A methionine lay exposed on a helix of the target, ferrous iron transport protein A from Archaea. Nonpolar side chains sat beside it, and arginines bordered the site.

Target sequence: MARIYGSQGALKMTVMSLDVVPEGSEARIVRIGGGRHVIMRLLAMGVTPGSLVRIISNKMHGPVVIEVRSVTIGIGRGIARKILVEVIR

Starting binder, a nanobody: EVQLVESGGGLVQAGGSLRLSCVASGITVEDDLMAWYRQPPGNERDWVATIFESFTSYADSVKGRFTVSRDNAKNTLYLQMNSLEPEDTATYYCWDNFDIIWGQGTLVTVSS

Modelled complex:
């Protein structure tokens, strides 16, 4: 669990990388990582810290397909491993 | 050690303006992906705005009213809040994406 707090101390949060989130889940983006160009593309597609996403497809191979702001996008597994989310439902 | 210290909150009447500051140490604001969040009383944390290099993005509820910016010489992130509404009442937090931290927060109360 990465440091996810400031004044809140021991913040209780279930955080996992996007590549292991079960399909059908709803999650909030906590952190995005990767190289500058990858980050800029994620931001441009609406994948930003705080965004709500729905996992449409995750077969544990091939891209993780998510819906963000009514747009469906596929995220390669290498990039998905660098995106941390808080699973809501 | 990375630290984020928010300030500039206070009590303001609806329609008013406020500028929040987030002074950072241990990171370089210019190179970081940073965001503002807010937590209304009794509610979950809500994303407000994100900045990375020239890219900025805003939650629909604040778009056109709030502006995120930075002063790289002061290593400080700002949130300019205009046309404030009572539903903007919240504790506002500065967020550092790469270190996954936020500061202590600064309380903004908007009265009708």
């Amino acid at each position: 669990m990465a440091r996810i707090y400031g004044s809140q101390g021991a913040l209780k949060m279930t955080v996992m990388s996007l590549d292991v989130v079960p399909e059908g889940s709803e999650a909030r983006i906590v952190r995005i990582g990767g190289g500058r160009h990858v980050i800029m593309r994620l931001l441009a597609m609406g994948v930003t810290p705080g965004s709500l996403v729905r996992i449409i497809s995750n077969k544990m191979h091939g891209p993780v397909v998510i819906e963000v702001r009514s747009v469906t996008i596929g995220i390669g597994r290498g990039i998905a491993r660098k995106i941390l989310v808080e699973v809501i439902r | 050690e990375v630290q984020l210290v928010e300030s500039g909150g206070g009590l303001v009447q609806a329609g008013g303006s406020l500028r929040l500051s987030c002074v950072a140490s241990g990171i370089t604001v210019e190179d970081d992906l940073m965001a503002w969040y807010r937590q209304p009383p009794g509610n979950e944390r809500d994303w407000v705005a994100t900045i990375f290099e020239s890219f900025t993005s805003y939650a629909d509820s604040v778009k056109g009213r709030f502006t995120v910016s930075r002063d790289n010489a002061k290593n400080t992130l700002y949130l300019q809040m205009n046309s404030l509404e009572p539903e903007d009442t919240a504790t506002y937090y500065c967020w550092d994406n790469f270190d996954i931290i936020w500061g202590q927060g600064t309380l903004v109360t908007v009265s009708s």

All structures and outcomes described here were computed, by predicting each complex and scoring its interface, rather than measured. Numbering is sequential along each chain, not by an antibody scheme.

## Round 1: positions 33, 50, 97 and 98

The binder's replacements were L to I at position 33, T to R at 50, N to A at 97 and F to N at 98. L33 had touched target I32, L43 and P49, and T50 had grazed target T48 and P49. N97 and F98 had hydrogen-bonded to the target strand at I32 and R31, respectively. The predicted effect was strongly negative. The binder could not be placed reliably, so no contacts explained the loss.

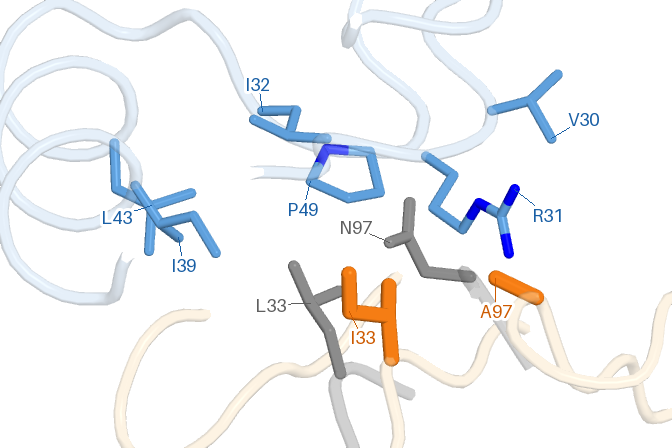
N to A at 97 and L to I at 33 near target I32, L43 and P49, with old side chains gray, new ones orange and target residues blue. These views use one predicted model apiece and draw its polar contacts as dashes; the description keeps to bonds found in a majority of the models.

## Round 2: position 57

S to T at position 57 altered a CDR2 residue with no stable target contact. The variant came out ahead in the prediction and became the parent sequence. T57 also lacked a steady partner, but binder W47 and T50 engaged target T48, and binder F55 reached target A44. The branched threonine may have steadied its strand.

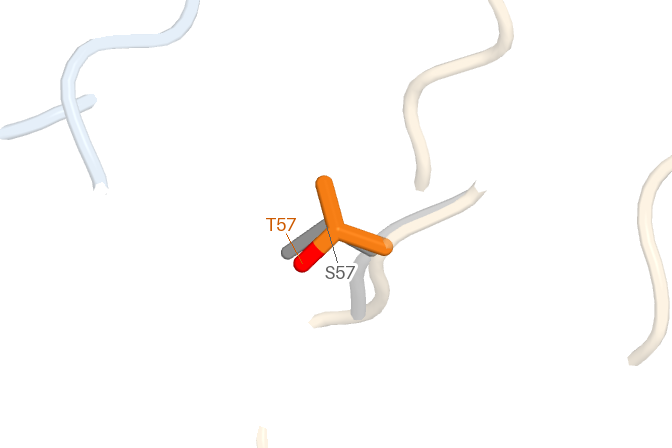
S to T at 57, with no target residue near enough to draw.

## Round 3: positions 55 and 100

F to L at position 55 accompanied I to A at 100. F55 had covered target M40, L43 and A44, while I100 had rested against target R31. The pair was predicted to be very damaging. L55 retained only target L43, and A100 scarcely reached the arginine, suggesting that the smaller side chains buried too little surface.

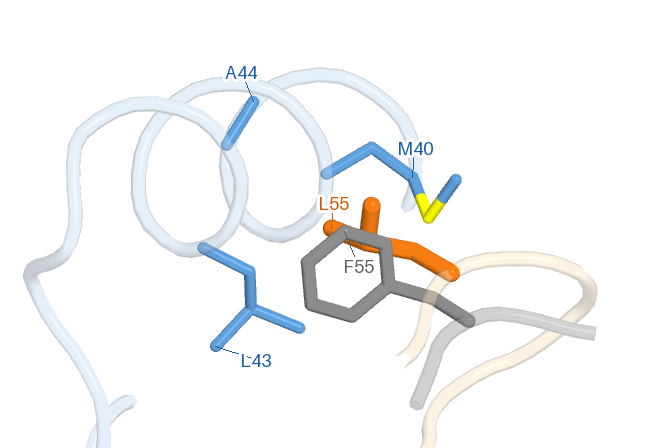
F to L at 55 beside target M40, L43 and A44.

## Round 4: position 50

T to S at position 50 removed a methyl group from the CDR2 residue hydrogen-bonded to target T48. The variant was inferior by the score. The bond survived, although binder W102 lost contact with target G6. The methyl may have helped orient the hydroxyl.

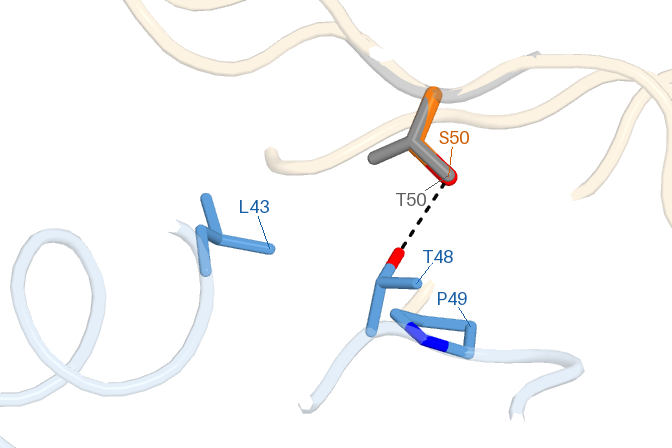
T to S at 50 beside target L43, T48 and P49.

## Round 5: positions 52, 53, 55 and 100

This round combined F to Y at position 52, E to W at 53, F to V at 55 and I to E at 100. F52 and F55 had lain against the target helix, E53 had formed a salt bridge with target R36, and I100 had touched target R31. The predicted effect was positive, and all four entered the parent sequence.

Y52 kept the contacts with target R36, I39, M40 and L43. W53 gave up the salt bridge but lay against target R36 and M40, while V55 still touched target M40 and L43. In CDR3, E100 added a salt bridge to target R31. Broader aromatic cover of the methionine and the new charge pair plausibly helped, though neither was tested alone.

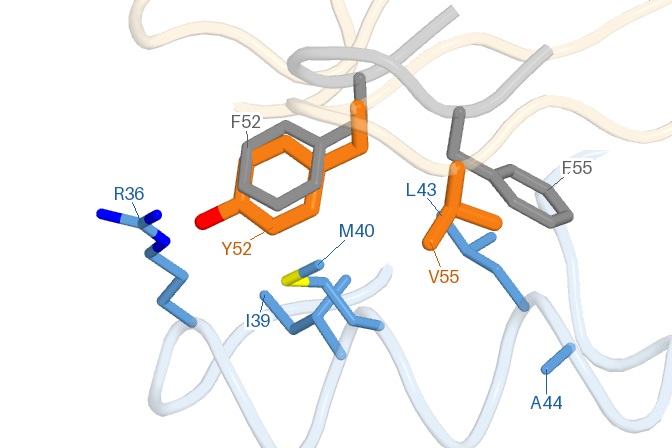
F to Y at 52 and F to V at 55 beside target R36, I39, M40 and L43.

## Round 6: positions 54 and 95

S to A at position 54 came with W to S at 95. S54 had only brushed target M40, as W95 had target V30 and P49. The variant fell far behind in the prediction, with no dependable placement. The bulky tryptophan may have supported CDR3 despite its faint target contact.

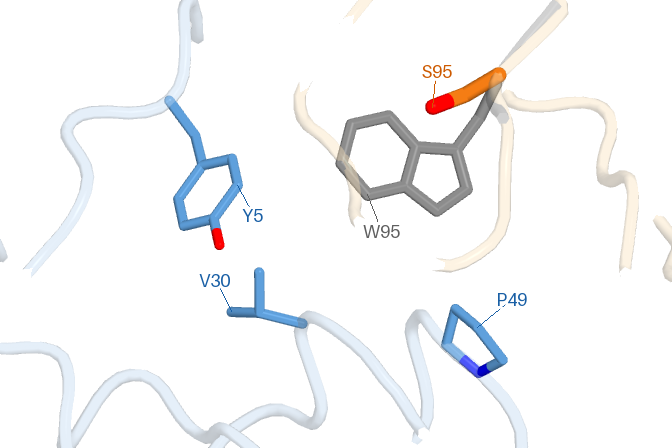
W to S at 95, overlaid on the parent's pose, near target Y5, V30 and P49.

## Round 7: positions 54 and 97

The replacements were S to M at position 54, at the fringe of target M40, and N to V at 97. N97 had hydrogen-bonded to target R31 and the backbone of target I32. They were predicted to be very harmful. The binder sat differently, with M54 lacking a steady partner and V97 merely touching target I32. Valine's side chain cannot form hydrogen bonds, so an anchor was probably lost.

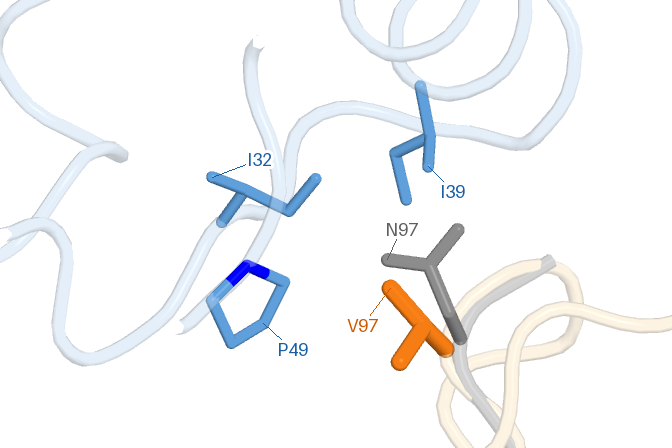
N to V at 97 near target I32, I39 and P49, with the parent overlaid on the variant's pose.

## Round 8: positions 53, 55, 58 and 98

W to Y at position 53 and V to Y at 55 altered two partners of target M40. With them came Y to W at 58, whose backbone had bonded to target R69, and F to W at 98, which had touched target I39. The result was far inferior by the score. Y53 and Y55 both lost the methionine, W58 kept its bond, and W98 gained target G33 but lost a backbone bond to target R31. Either loss could have outweighed the new contacts.

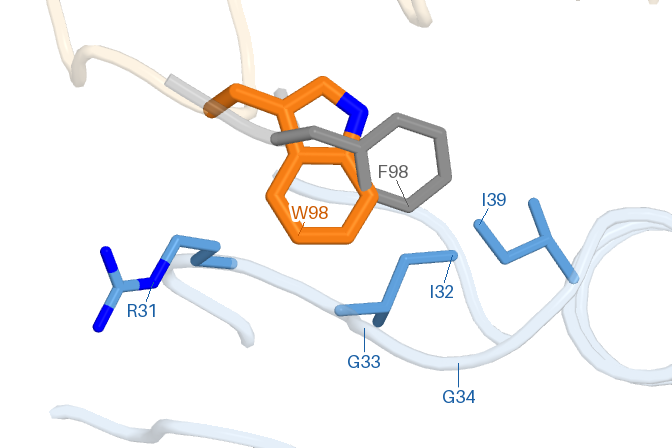
F to W at 98 beside target R31, G33 and I39.

## Round 9: positions 59 and 98

A to K at position 59 joined F to L at 98. A59 had grazed target R69, and F98 had leaned on target I39. The predicted effect was strongly negative. L98 kept its backbone bond but no longer reached the isoleucine, while K59 brought positive charge near the arginine. Lost packing, repulsion or both may have been responsible.

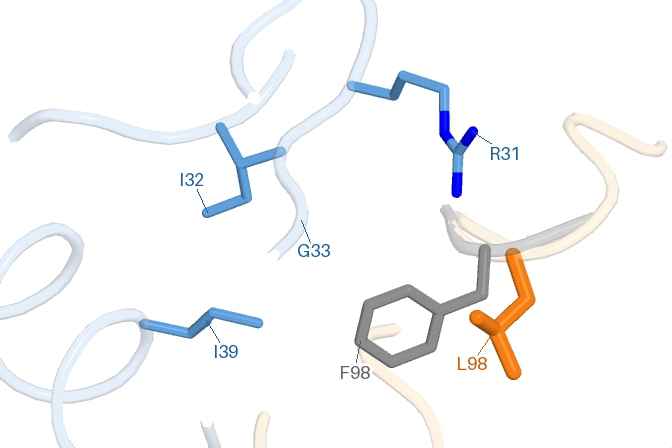
F to L at 98 beside target R31 and I39.

## Round 10: positions 52 and 54

Y to H at position 52 was paired with S to K at 54. Y52 had spanned the target helix from R36 to L43, and S54 had skimmed target M40. The pair was predicted to be severely damaging, and no reliable arrangement emerged. A smaller, more polar ring and a positive charge probably suited this greasy, arginine-edged patch poorly.

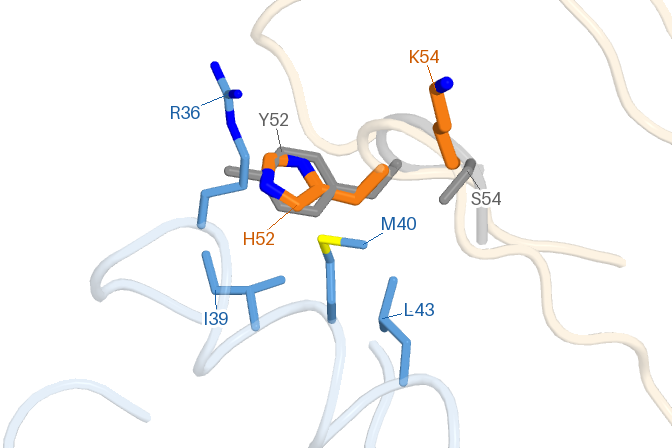
Y to H at 52 and S to K at 54 near target R36, I39, M40 and L43.

## Round 11: position 57

T to Q at position 57 lengthened a residue that by now touched target T48. It was predicted to be tolerated, scoring about level, and was not kept. Q57 hydrogen-bonded to target R69 and the backbone of target L43 and A44. The cost of desolvating and ordering a flexible side chain may have cancelled these gains.

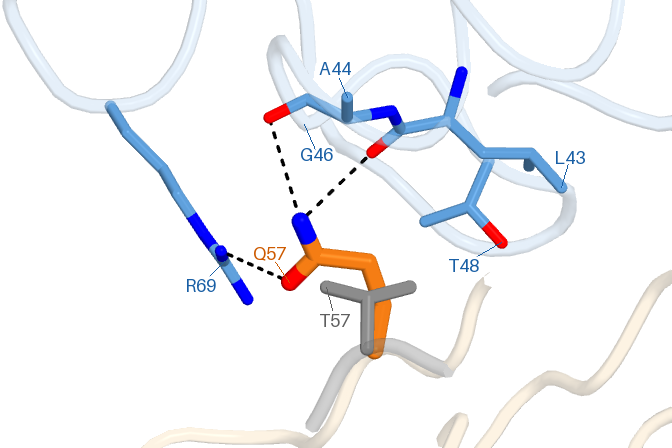
T to Q at 57 among target L43, A44, T48 and R69.

## Round 12: positions 52 and 53

Y to G at position 52 and W to E at 53 replaced two rings that had both touched target R36 and M40. The variant came out far behind in the prediction. G52 made no lasting contact, the binder shifted, and its framework Y37 lost backbone partners at target P49 and G50. E53 formed a salt bridge with target R36, apparently too little to offset the lost packing.

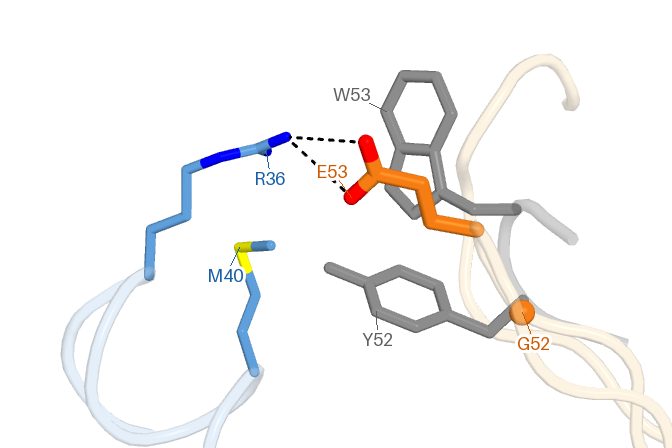
Y to G at 52 and W to E at 53 near target R36 and M40, with the parent overlaid on the variant's pose.

## Round 13: positions 52, 55, 57 and 100

This round made Y to F at position 52, V to F at 55, T to S at 57 and E to A at 100. Y52 and V55 had touched the target helix, T57 target T48, and E100 target R31. The set was predicted to be very harmful. F52 preserved its contacts, but F55 traded target M40 for T48, and S57 had no steady partner. A100 bonded to target R3 through its backbone but could not keep the salt bridge, a plausible part of the cost.

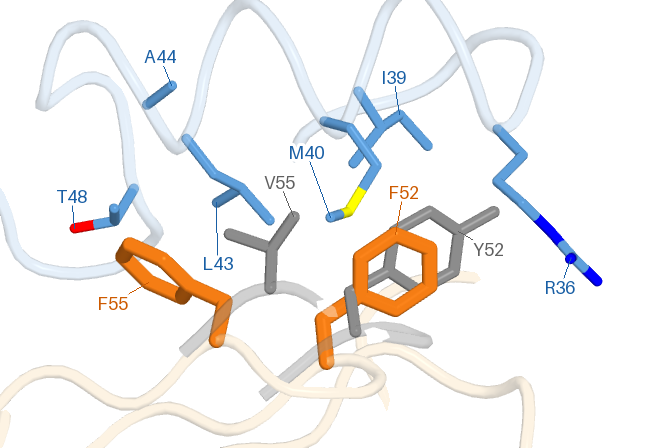
Y to F at 52 and V to F at 55 near target M40, L43 and T48.

## Round 14: position 58

Y to F at position 58 removed the hydroxyl from a residue whose backbone had bonded to target R69. The replacement was predicted to be harmless but brought no gain, and the parent sequence stood. The bond persisted, as expected for a main-chain contact.

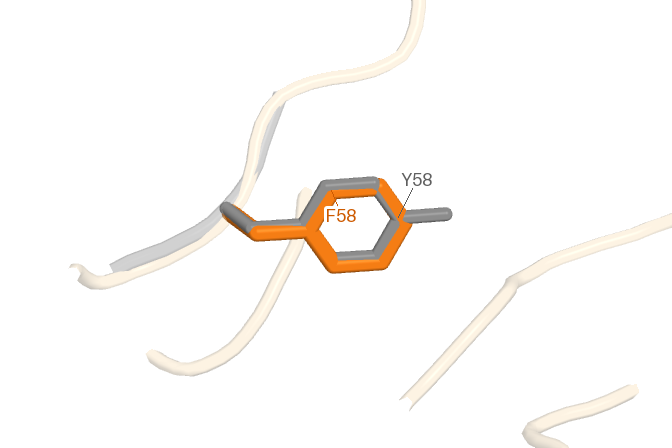
Y to F at 58, with no target residue near enough to draw.

## Round 15: positions 52, 53, 57 and 99

Y to F at position 52, W to E at 53 and T to S at 57 came with D to N at 99. Y52 and W53 had covered the target helix, T57 had met target T48, and D99 had lacked a stable partner. The predicted effect was negative. F52 and E53 kept the same neighbors, with an added salt bridge to target R36, while S57 lost its contact. Reduced bulk at 53 or 57 may have mattered.

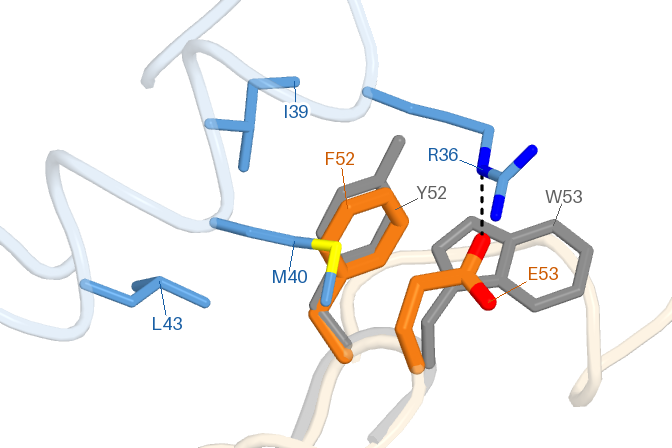
Y to F at 52 and W to E at 53 beside target R36, I39, M40 and L43.

## Round 16: positions 34 and 99

M to L at position 34 in CDR1 accompanied D to N at 99 in CDR3. Neither old residue had consistently touched the target. The pair was predicted to be advantageous and was kept. The new residues made no steady contact either, leaving the gain unexplained.

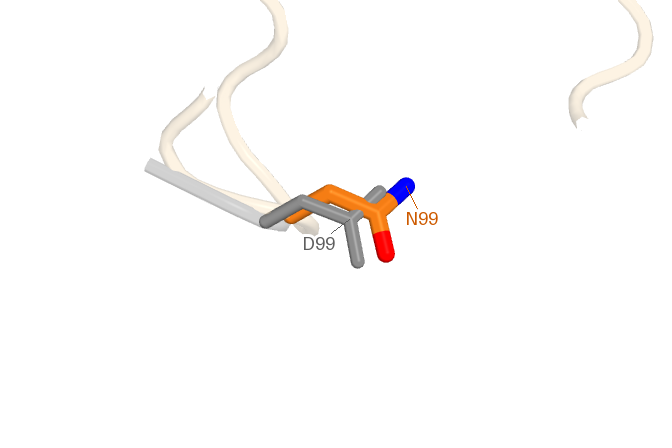
D to N at 99, with no target residue near enough to draw.

## What the predictions favored

The round 16 design was best overall, far superior to the start by the score, with a confidently predicted interface. It carried the new residues L34, Y52, W53, V55, T57, N99 and E100.

Final sequence: EVQLVESGGGLVQAGGSLRLSCVASGITVEDDLLAWYRQPPGNERDWVATIYWSVTTYADSVKGRFTVSRDNAKNTLYLQMNSLEPEDTATYYCWDNFNEIWGQGTLVTVSS

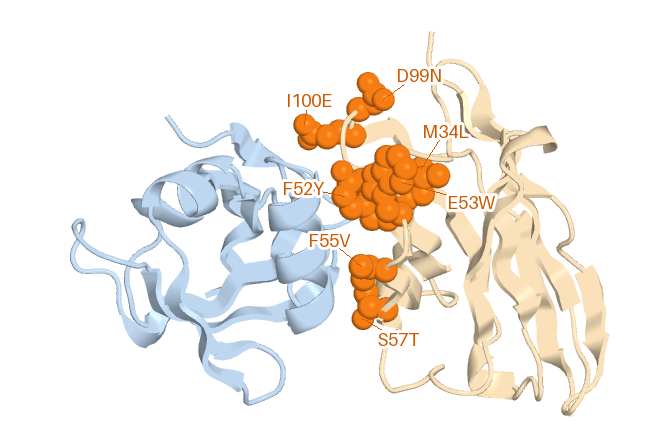
The final complex, with the target pale blue, the binder pale orange and side chains differing from the start as orange spheres.

The predictions favored covering target R36, I39, M40 and L43 with large aromatics at binder positions 52 and 53, alongside valine at 55 and phenylalanine at 98. Along the target strand, they favored a hydrogen-bonding asparagine at binder 97 and a glutamate at 100, which finally paired with target R3 and R31. Threonine outscored serine at binder 50 and 57, near target T48, while framework Y37 and W47 rested on target G50.

They disfavored designs that uncovered the methionine, shrank binder 52, 95 or 98, removed the amide at 97, or added positive charge at 50, 54 or 59. Because those replacements came in groups, each caution remained an inference.